Antibody mutations against a DUF2726 domain-containing protein

The target is a DUF2726 domain-containing protein from Enterobacterales, or possibly one domain of it. The site is formed by two helical stretches, one near each end of the sequence, and their neighbouring loops.

Target sequence: MDYQQRNPLTTSEKEFYANLVQLCPPGVVVLSKVKLAELVKPTAESGSDIFYEHIKKILSFTLDFVAYDLNNNYTVAVFDYQEDGVFKEERKSFLTKVFNQSSIRYFCISRVAELYLIDCFKE

Starting antibody Fv: VH: QVQLVQSGAEVKKPGSSVKVSCKASGGTFNDLIMHWVRQAPGQGLEWIGRIDPIYGRTNYNQKFKGRATITADKSTSTAYMELSSLRSEDTAVYYCARMDLQRYPLLDYWGQGTLVTVSS VL: QIQLTQSPSSLSASVGDRVTITCSASSSILYIYWYQQKPGKAPKAWIYYTNKLQSGVPSRFSGSGSGTDYTLTISSLQPEDFATYYCQQFYGLRATFGGGTKVEIK

Structure prediction before any mutation:
């Protein structure tokens, strides 16, 4: 047998997911383990060396959770969750830059209750 | 040990305002989202609103928008709830309750309550 | 906005009885919270995340449910369990409470 099932979310990630869903208004869904390349694209000319460098970079990142507005078709926010509170500074710095450039809200959360500080959902 | 100590009972006339205080001790005030809940005599719990002590952002029950004002003073670790244009149906025990950002999203500690009586 | 309906509003039971309190939400939710309040006292956090007991809560208490229907159960009622029990949920950043269930010991 070459493959077996694995769990995509840890126990703490499931708690985070449940609270995030509870915070979302109708029409906003939570997507888990999304590639960065699904949310942003390079602005460099397609086929250029710079384009390939940028596409390789964004393909190498998997995001923990994404709140997506199905009715208005836009990304409300991205959430990285690390229960121990230690975030890789290279990842955090890069994603902060990317999401600032693309006007997508980005939150790093270390405790589930911190979600209740966030006021990123209209209504 | 965590404590929320509220100001004393008040007797008010209709049309006036009341400001209830809630002093937090035994924890880090900047970690606490403070909620306010009231309970009229013989009645259930009614959520008034909340404030985060980091950004000062507030959210209110629509029933109390325009009358309730929740504030916080980080330097004294004290939250306040002010209710204006008081009516007799505002007679209740007013509680503060915390949500600790370092724990679960739960109202885990409550103040002792402040009785506000509105009578003509 | 989500409304929580508790039933019964009050009940009387004997020591040792199994007691079940229900909380129904107007639409599907993921977590319910329970609070115990004794007369003249502030509420105490009792059950969080539907089925997890707060520290110091006796093991005779349990919580269960999913979707719109949630329960708090006392497997063998004790005299100290005389209280009013409230369910609560978060809708966005806001809290909503059920109407309460008063438990009286016969």
């Amino acid at each position: 047998m070459d493959y077996q099932q694995r769990n995509p979310l840890t126990t703490s990630e499931k708690e985070f997911y449940a609270n995030l869903v509870q915070l979302c208004p109708p029409g906003v869904v939570v997507l888990s383990k999304v590639k960065l390349a699904e949310l942003v694209k390079p602005t460099a000319e397609s086929g250029s060396d710079i384009f390939y460098e940028h596409i390789k970079k964004i393909l190498s990142f998997t995001l923990d959770f994404v709140a997506y507005d199905l009715n208005n078709n836009y990304t409300v926010a991205v959430f990285d969750y690390q229960e121990d509170g230690v975030f890789k500074e290279e990842r955090k710095s890069f994603l902060t830059k990317v999401f600032n450039q693309s006007s997508i809200r980005y939150f790093c959360i270390s405790r589930v209750a911190e979600l209740y500080l966030i006021d990123c959902f209209k209504e | 040990q965590v404590q929320l100590v509220q100001s004393g009972a008040e007797v008010k006339k209709p049309g006036s305002s009341v400001k209830v205080s809630c002093k937090a001790s035994g924890g880090t005030f900047n970690d606490l989202i403070m909620h306010w809940v009231r309970q009229a005599p013989g009645q259930g719990l009614e959520w008034i609103g909340r404030i985060d002590p980091i950004y000062g952002r507030t959210n209110y029950n629509q029933k109390f928008k325009g009358r309730a004002t929740i504030t916080a003073d980080k330097s004294t670790s004290t939250a306040y709830m002010e209710l204006s244009s008081l009516r007799s149906e505002d007679t209740a025990v007013y509680y503060c309750a915390r949500m600790d950002l370092q724990r679960y999203p739960l109202l885990d500690y409550w103040g002792q309550g402040t009785l506000v009586t509105v009578s003509s | 906005q989500i409304q929580l309906t508790q039933s019964p509003s009050s009940l009387s039971a004997s020591v040792g009885d199994r007691v079940t309190i229900t909380c129904s939400a107007s639409s599907s939710i993921l977590y319910i919270y329970w609070y115990q309040q004794k007369p003249g006292k502030a509420p105490k956090a009792w059950i969080y995340y539907t089925n997890k007991l707060q520290s110091g809560v006796p093991s005779r208490f349990s919580g269960s449910g999913s979707g719109t229907d949630y329960t708090l159960t006392i497997s063998s009622l004790q005299p100290e369990d005389f209280a009013t029990y409230y369910c609560q949920q978060f809708y966005g950043l806001r809290a909503t409470f059920g109407g309460g269930t008063k438990v009286e010991i016969k």

The site includes E15, A18, N19 and Q22 in the first stretch and A113, Y116 and L117 in the second, which is flanked by loop residues R111 and D119. Target residues have no prefix, while H: and L: mark the antibody's heavy and light chains, each numbered sequentially. All structures and binding outcomes here are predicted, not measured. Each candidate is compared with the parent sequence, the best design up to that point.

1. What does L:F90P do in CDR-L3? The candidate ranks far worse. L:F90 rests against Y116, and its backbone forms a hydrogen bond with Q22; with proline, the antibody cannot be placed reliably on the target. Proline removes the aromatic ring, lacks an amide hydrogen and restricts the backbone, and any of these could contribute.

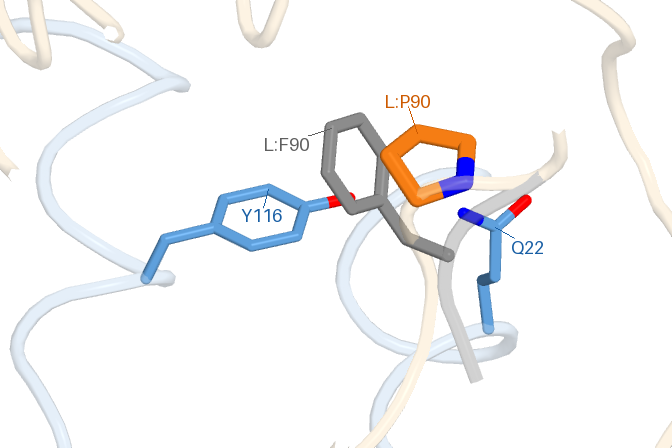
L:F90P laid onto the parent's pose, with the old side chain in gray, the new one in orange and target residues Q22 and Y116 in blue. Dashes in these pictures mark polar contacts in a single prediction; only those that persist from model to model count as bonds in the text.

2. How does H:R57Y fare in CDR-H2? It is predicted to be very harmful. H:R57 only grazes L117 and D119, yet the tyrosine candidate has no dependable binding pose. Such light contacts do not explain so large a loss, although arginine may offer a charge attraction to D119 that tyrosine cannot.

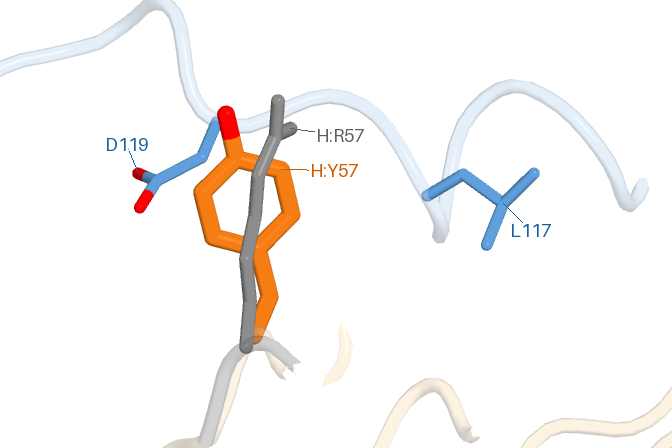
H:R57Y laid onto the parent's pose, beside target residues L117 and D119.

3. What follows from reversing a charge in CDR-H3 with H:D100R? The ranking is far worse. H:D100 has only marginal contact with A113, and the arginine version yields no trustworthy complex. Direct contacts offer little explanation; perhaps the aspartate supports the loop's shape or charge balance.

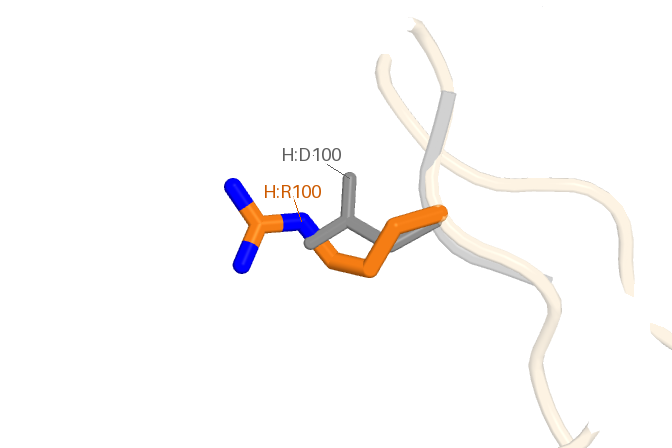
H:D100R laid onto the parent's pose, with no target residue close enough to draw.

4. How does threonine serve in CDR-L3, as L:F90T? This candidate ranks far worse, and its placement on the target is uncertain. Unlike proline, threonine keeps an ordinary backbone that could in principle still bond with Q22. Both replacements remove the ring that meets Y116, which suggests that this large, nonpolar side chain matters.

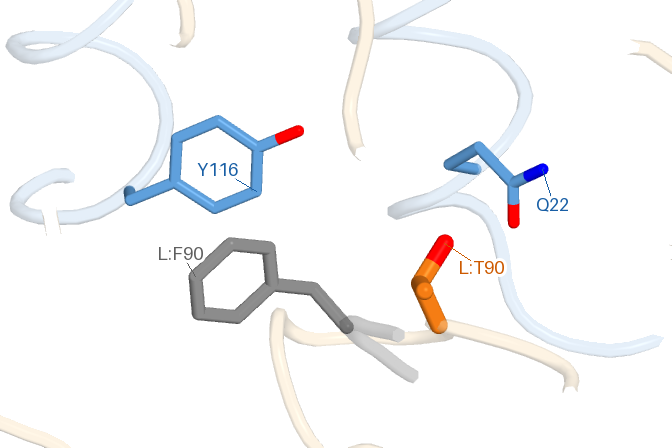
L:F90T with target residues Q22 and Y116.

5. What happens when H:R103G removes a side chain from CDR-H3? The candidate ranks better and becomes the parent sequence. Arginine and glycine both merely brush A113, and the gains appear elsewhere: H:R57 settles against D119, L:Y31 meets E15, and L:G92 forms a backbone-to-backbone hydrogen bond with Q22. Removing bulk, adding flexibility or taking a positive charge away from the vicinity of R111 may let the antibody sit more closely.

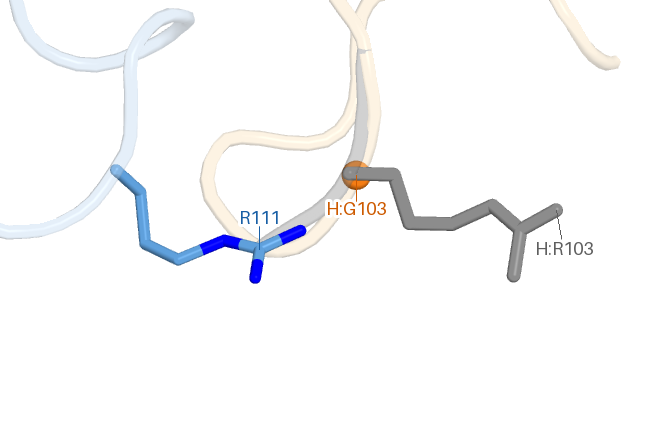
H:R103G with target residue R111.

6. What is the effect of H:Q102R, one position earlier in the loop? It is predicted to be harmful. The backbone of H:Q102 makes a hydrogen bond with R111, whereas the new arginine hardly engages that residue. L:Y49 gains a hydrogen bond to E15, but packing is lost between H:P105 and A113 and between L:Y31 and E15. Repulsion between the two arginines plausibly shifts the loop.

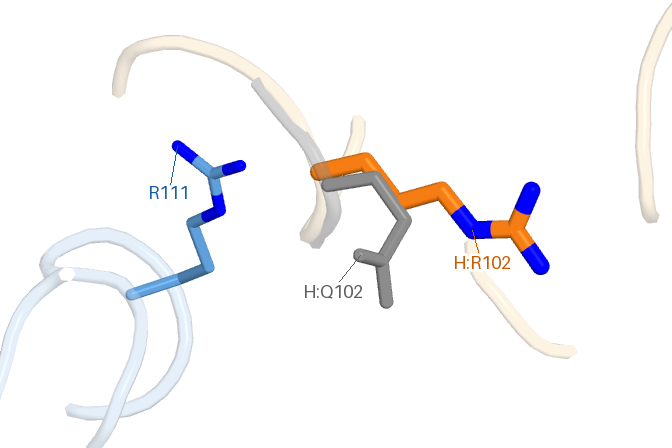
H:Q102R with target residue R111.

7. Where does H:L101W, also in CDR-H3, rank? It comes out far worse than the parent sequence. H:L101 lies against L117, a hydrophobic pairing of two leucines, and no convincing pose emerges with tryptophan. The new residue is also hydrophobic, so the likely difficulty is fitting its broad, rigid rings into a space suited to leucine.

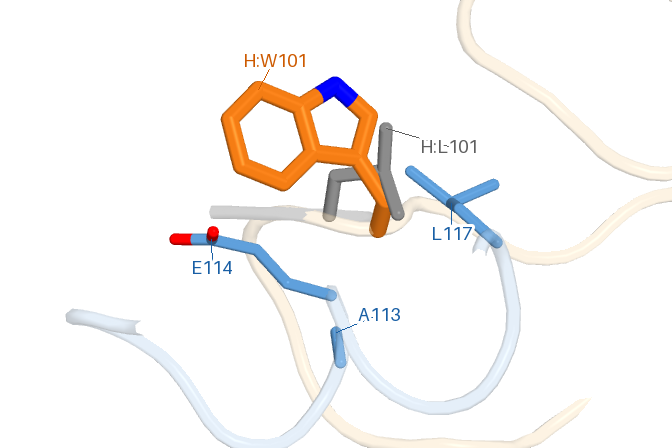
H:L101W with target residues A113, E114 and L117.

8. What comes of exchanging aromatic residues in CDR-L2 with L:Y49W? The mutation is predicted to be very harmful. L:Y49 both leans on E15 and forms a hydrogen bond with N19, while the tryptophan candidate cannot be positioned with confidence. Tryptophan is larger and carries its polar group in a different place, so it probably cannot fill both roles.

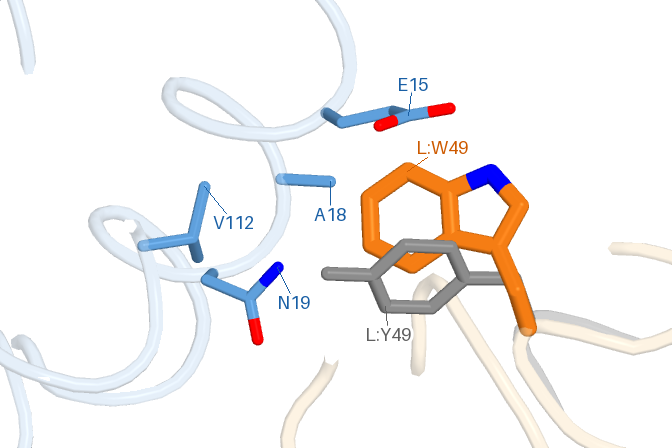
L:Y49W laid onto the parent's pose, with target residues E15, A18, N19 and V112.

9. How does the design respond to L:Y31F, which removes a hydroxyl from CDR-L1? It ranks far better, and the mutation joins H:R103G in the parent sequence. Tyrosine contacts E15 and A18, whereas phenylalanine lies along A18, N19 and Q22. Both L:I29 and L:Q89 also come to rest against Q22. A hydroxyl is costly to bury without a hydrogen-bond partner, so its removal may let the ring nestle against the helix and draw its neighbours in.

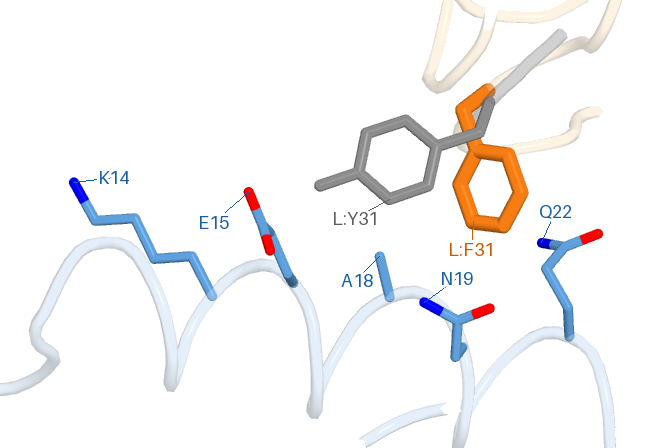
L:Y31F with target residues K14, E15, A18, N19 and Q22.

10. What does H:D52M bring to CDR-H2? It ranks worse. Aspartate and methionine both sit against L117, but with methionine H:I54 loses its own contact with that leucine, even as L:L93 gains one with D119. The longer side chain may displace a useful neighbour, offsetting any benefit from placing a nonpolar group beside a leucine.

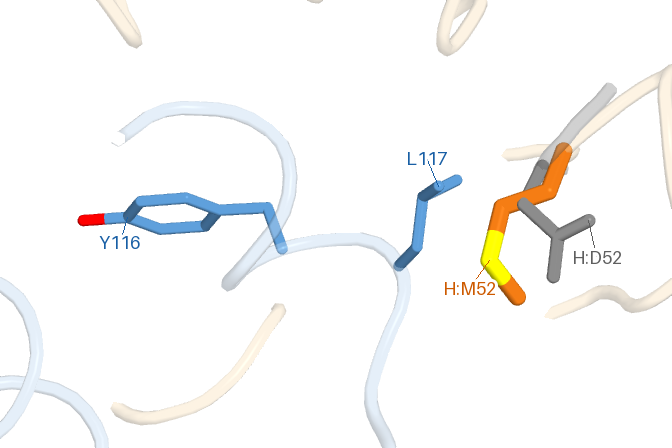
H:D52M with target residues Y116 and L117.

11. How does an acidic residue fare in CDR-H3, as H:Q102D? The mutation is predicted to be harmless, ranking about the same, and is not carried forward. Glutamine's hydrogen bond to R111 gives way to packing and a salt bridge, and H:D31 also forms a salt bridge with R111. Charged groups must shed water to pair up, a cost that may cancel their attraction here.

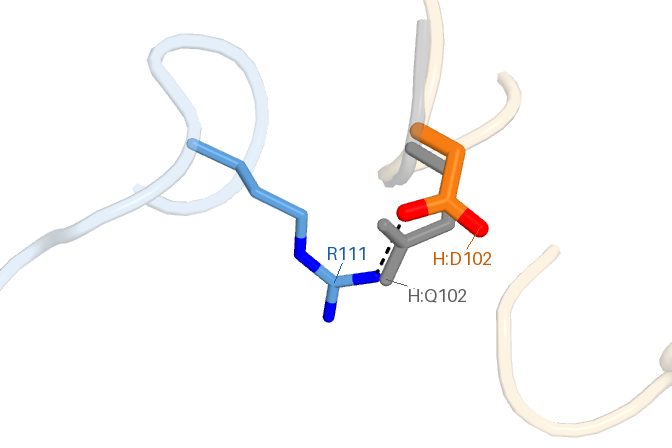
H:Q102D with target residue R111.

12. What results from H:R50T in CDR-H2? The candidate ranks far worse. H:R50 forms a hydrogen bond to the backbone of Y116, and with threonine the predicted complex is unreliable. Threonine can make hydrogen bonds too, but it is probably too short to reach this partner, and it lacks arginine's charge.

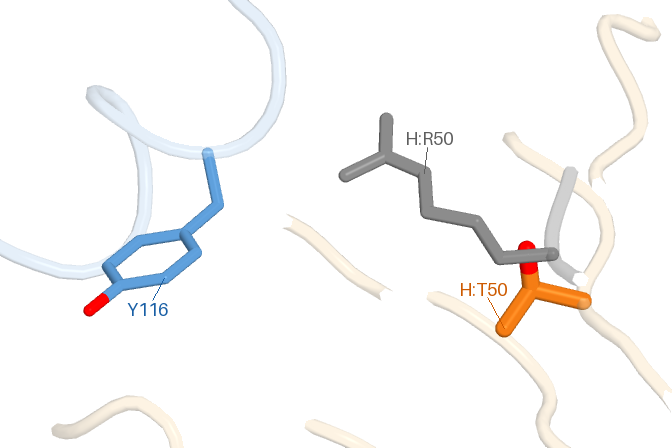
H:R50T with target residue Y116.

13. What about a small polar residue in CDR-H3, with H:Q102S? The ranking is essentially unchanged, and the parent sequence keeps glutamine. Serine gives up the hydrogen bond and scarcely reaches R111, while H:D31 again gains a salt bridge to that arginine, which may compensate. Taken together, the candidates at H:102 suggest tolerance for neutral polar or acidic side chains, but less for a long, positive one.

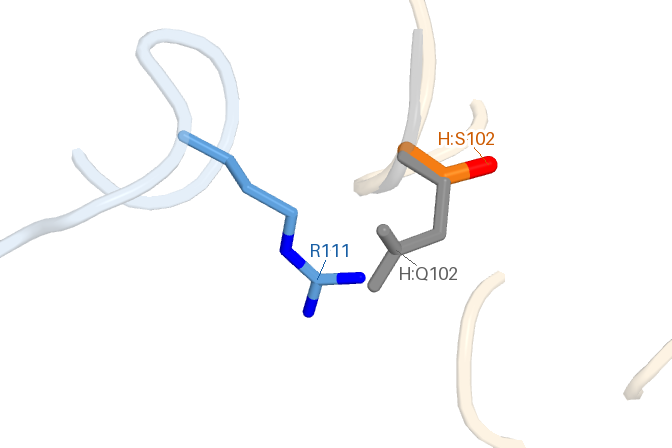
H:Q102S with target residue R111.

14. How does H:M99H, at the start of CDR-H3, compare? It is predicted to be very harmful. Methionine and histidine both press against Y116, so the contacts alone do not account for the drop. A flexible, nonpolar methionine may mould to the tyrosine ring in a way that the stiffer, more polar histidine cannot.

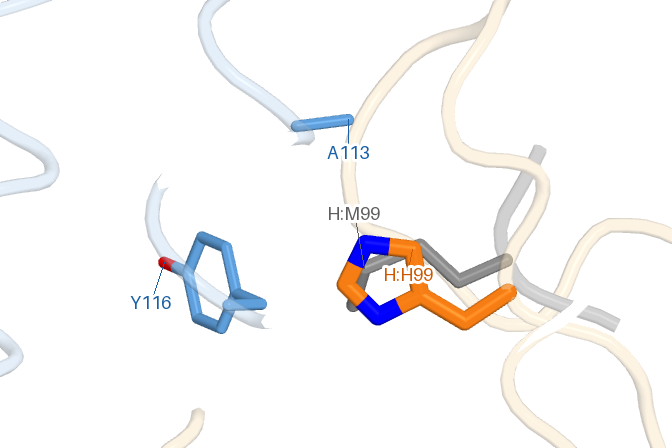
H:M99H with target residues A113 and Y116.

15. What happens when H:G103L puts leucine in place of the CDR-H3 glycine? The design ranks worse, so glycine stays. Glycine skims A113, and leucine makes only glancing contact with R111 and A113, although H:P105 gains packing against V112. Since glycine outranks both arginine and the uncharged leucine, small size or backbone freedom seems a better explanation than charge alone.

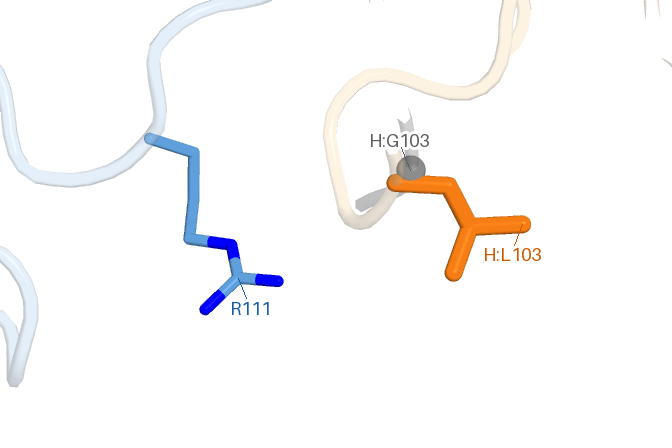
H:G103L with target residue R111.

The best design overall is H:R103G/L:Y31F, which ranks far better than the start and has a confidently predicted interface.

Final sequence: VH: QVQLVQSGAEVKKPGSSVKVSCKASGGTFNDLIMHWVRQAPGQGLEWIGRIDPIYGRTNYNQKFKGRATITADKSTSTAYMELSSLRSEDTAVYYCARMDLQGYPLLDYWGQGTLVTVSS VL: QIQLTQSPSSLSASVGDRVTITCSASSSILFIYWYQQKPGKAPKAWIYYTNKLQSGVPSRFSGSGSGTDYTLTISSLQPEDFATYYCQQFYGLRATFGGGTKVEIK

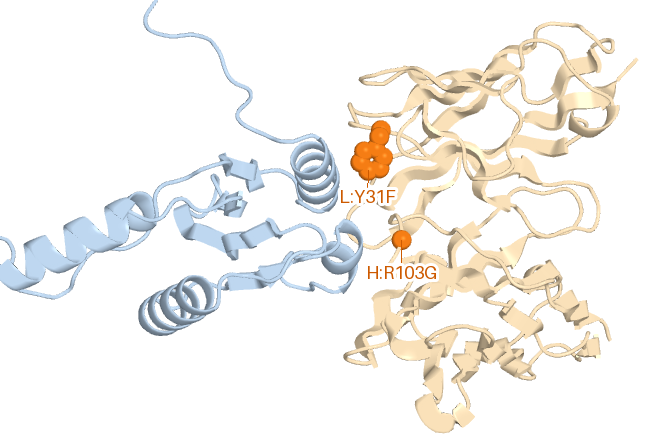
The final complex, with the target in pale blue, the antibody in pale orange and the mutations H:R103G/L:Y31F as orange spheres.

The predictions favor a binder that surrounds Y116 and L117 with well-fitted, mostly nonpolar side chains. H:M99, H:P105, L:F90 and L:L93 meet Y116, H:I54 and H:L101 meet L117, and H:I33 touches both. Among the residues compared, the preferences are for flexible methionine at H:99, medium-sized leucine at H:101 and an aromatic ring at L:90. Charged residues complete this patch, with H:R50 reaching the backbone of Y116, H:R57 lying against D119 and the short H:D52 sharing L117 with its neighbours.

Along the helix from E15 to Q22, the predictions favor a plain phenyl ring at L:31 and a tyrosine at L:49 that can bond with N19. Near R111, they favor glycine at H:103 and accept glutamine, aspartate or serine at H:102, with no evident reward for extra salt bridges. The choices predicted to be harmful, and so best avoided, are arginine at H:100, H:102 or H:103, leucine at H:103, tryptophan at H:101 or L:49, histidine at H:99, methionine at H:52, and the tested replacements of L:F90, H:R50 and H:R57.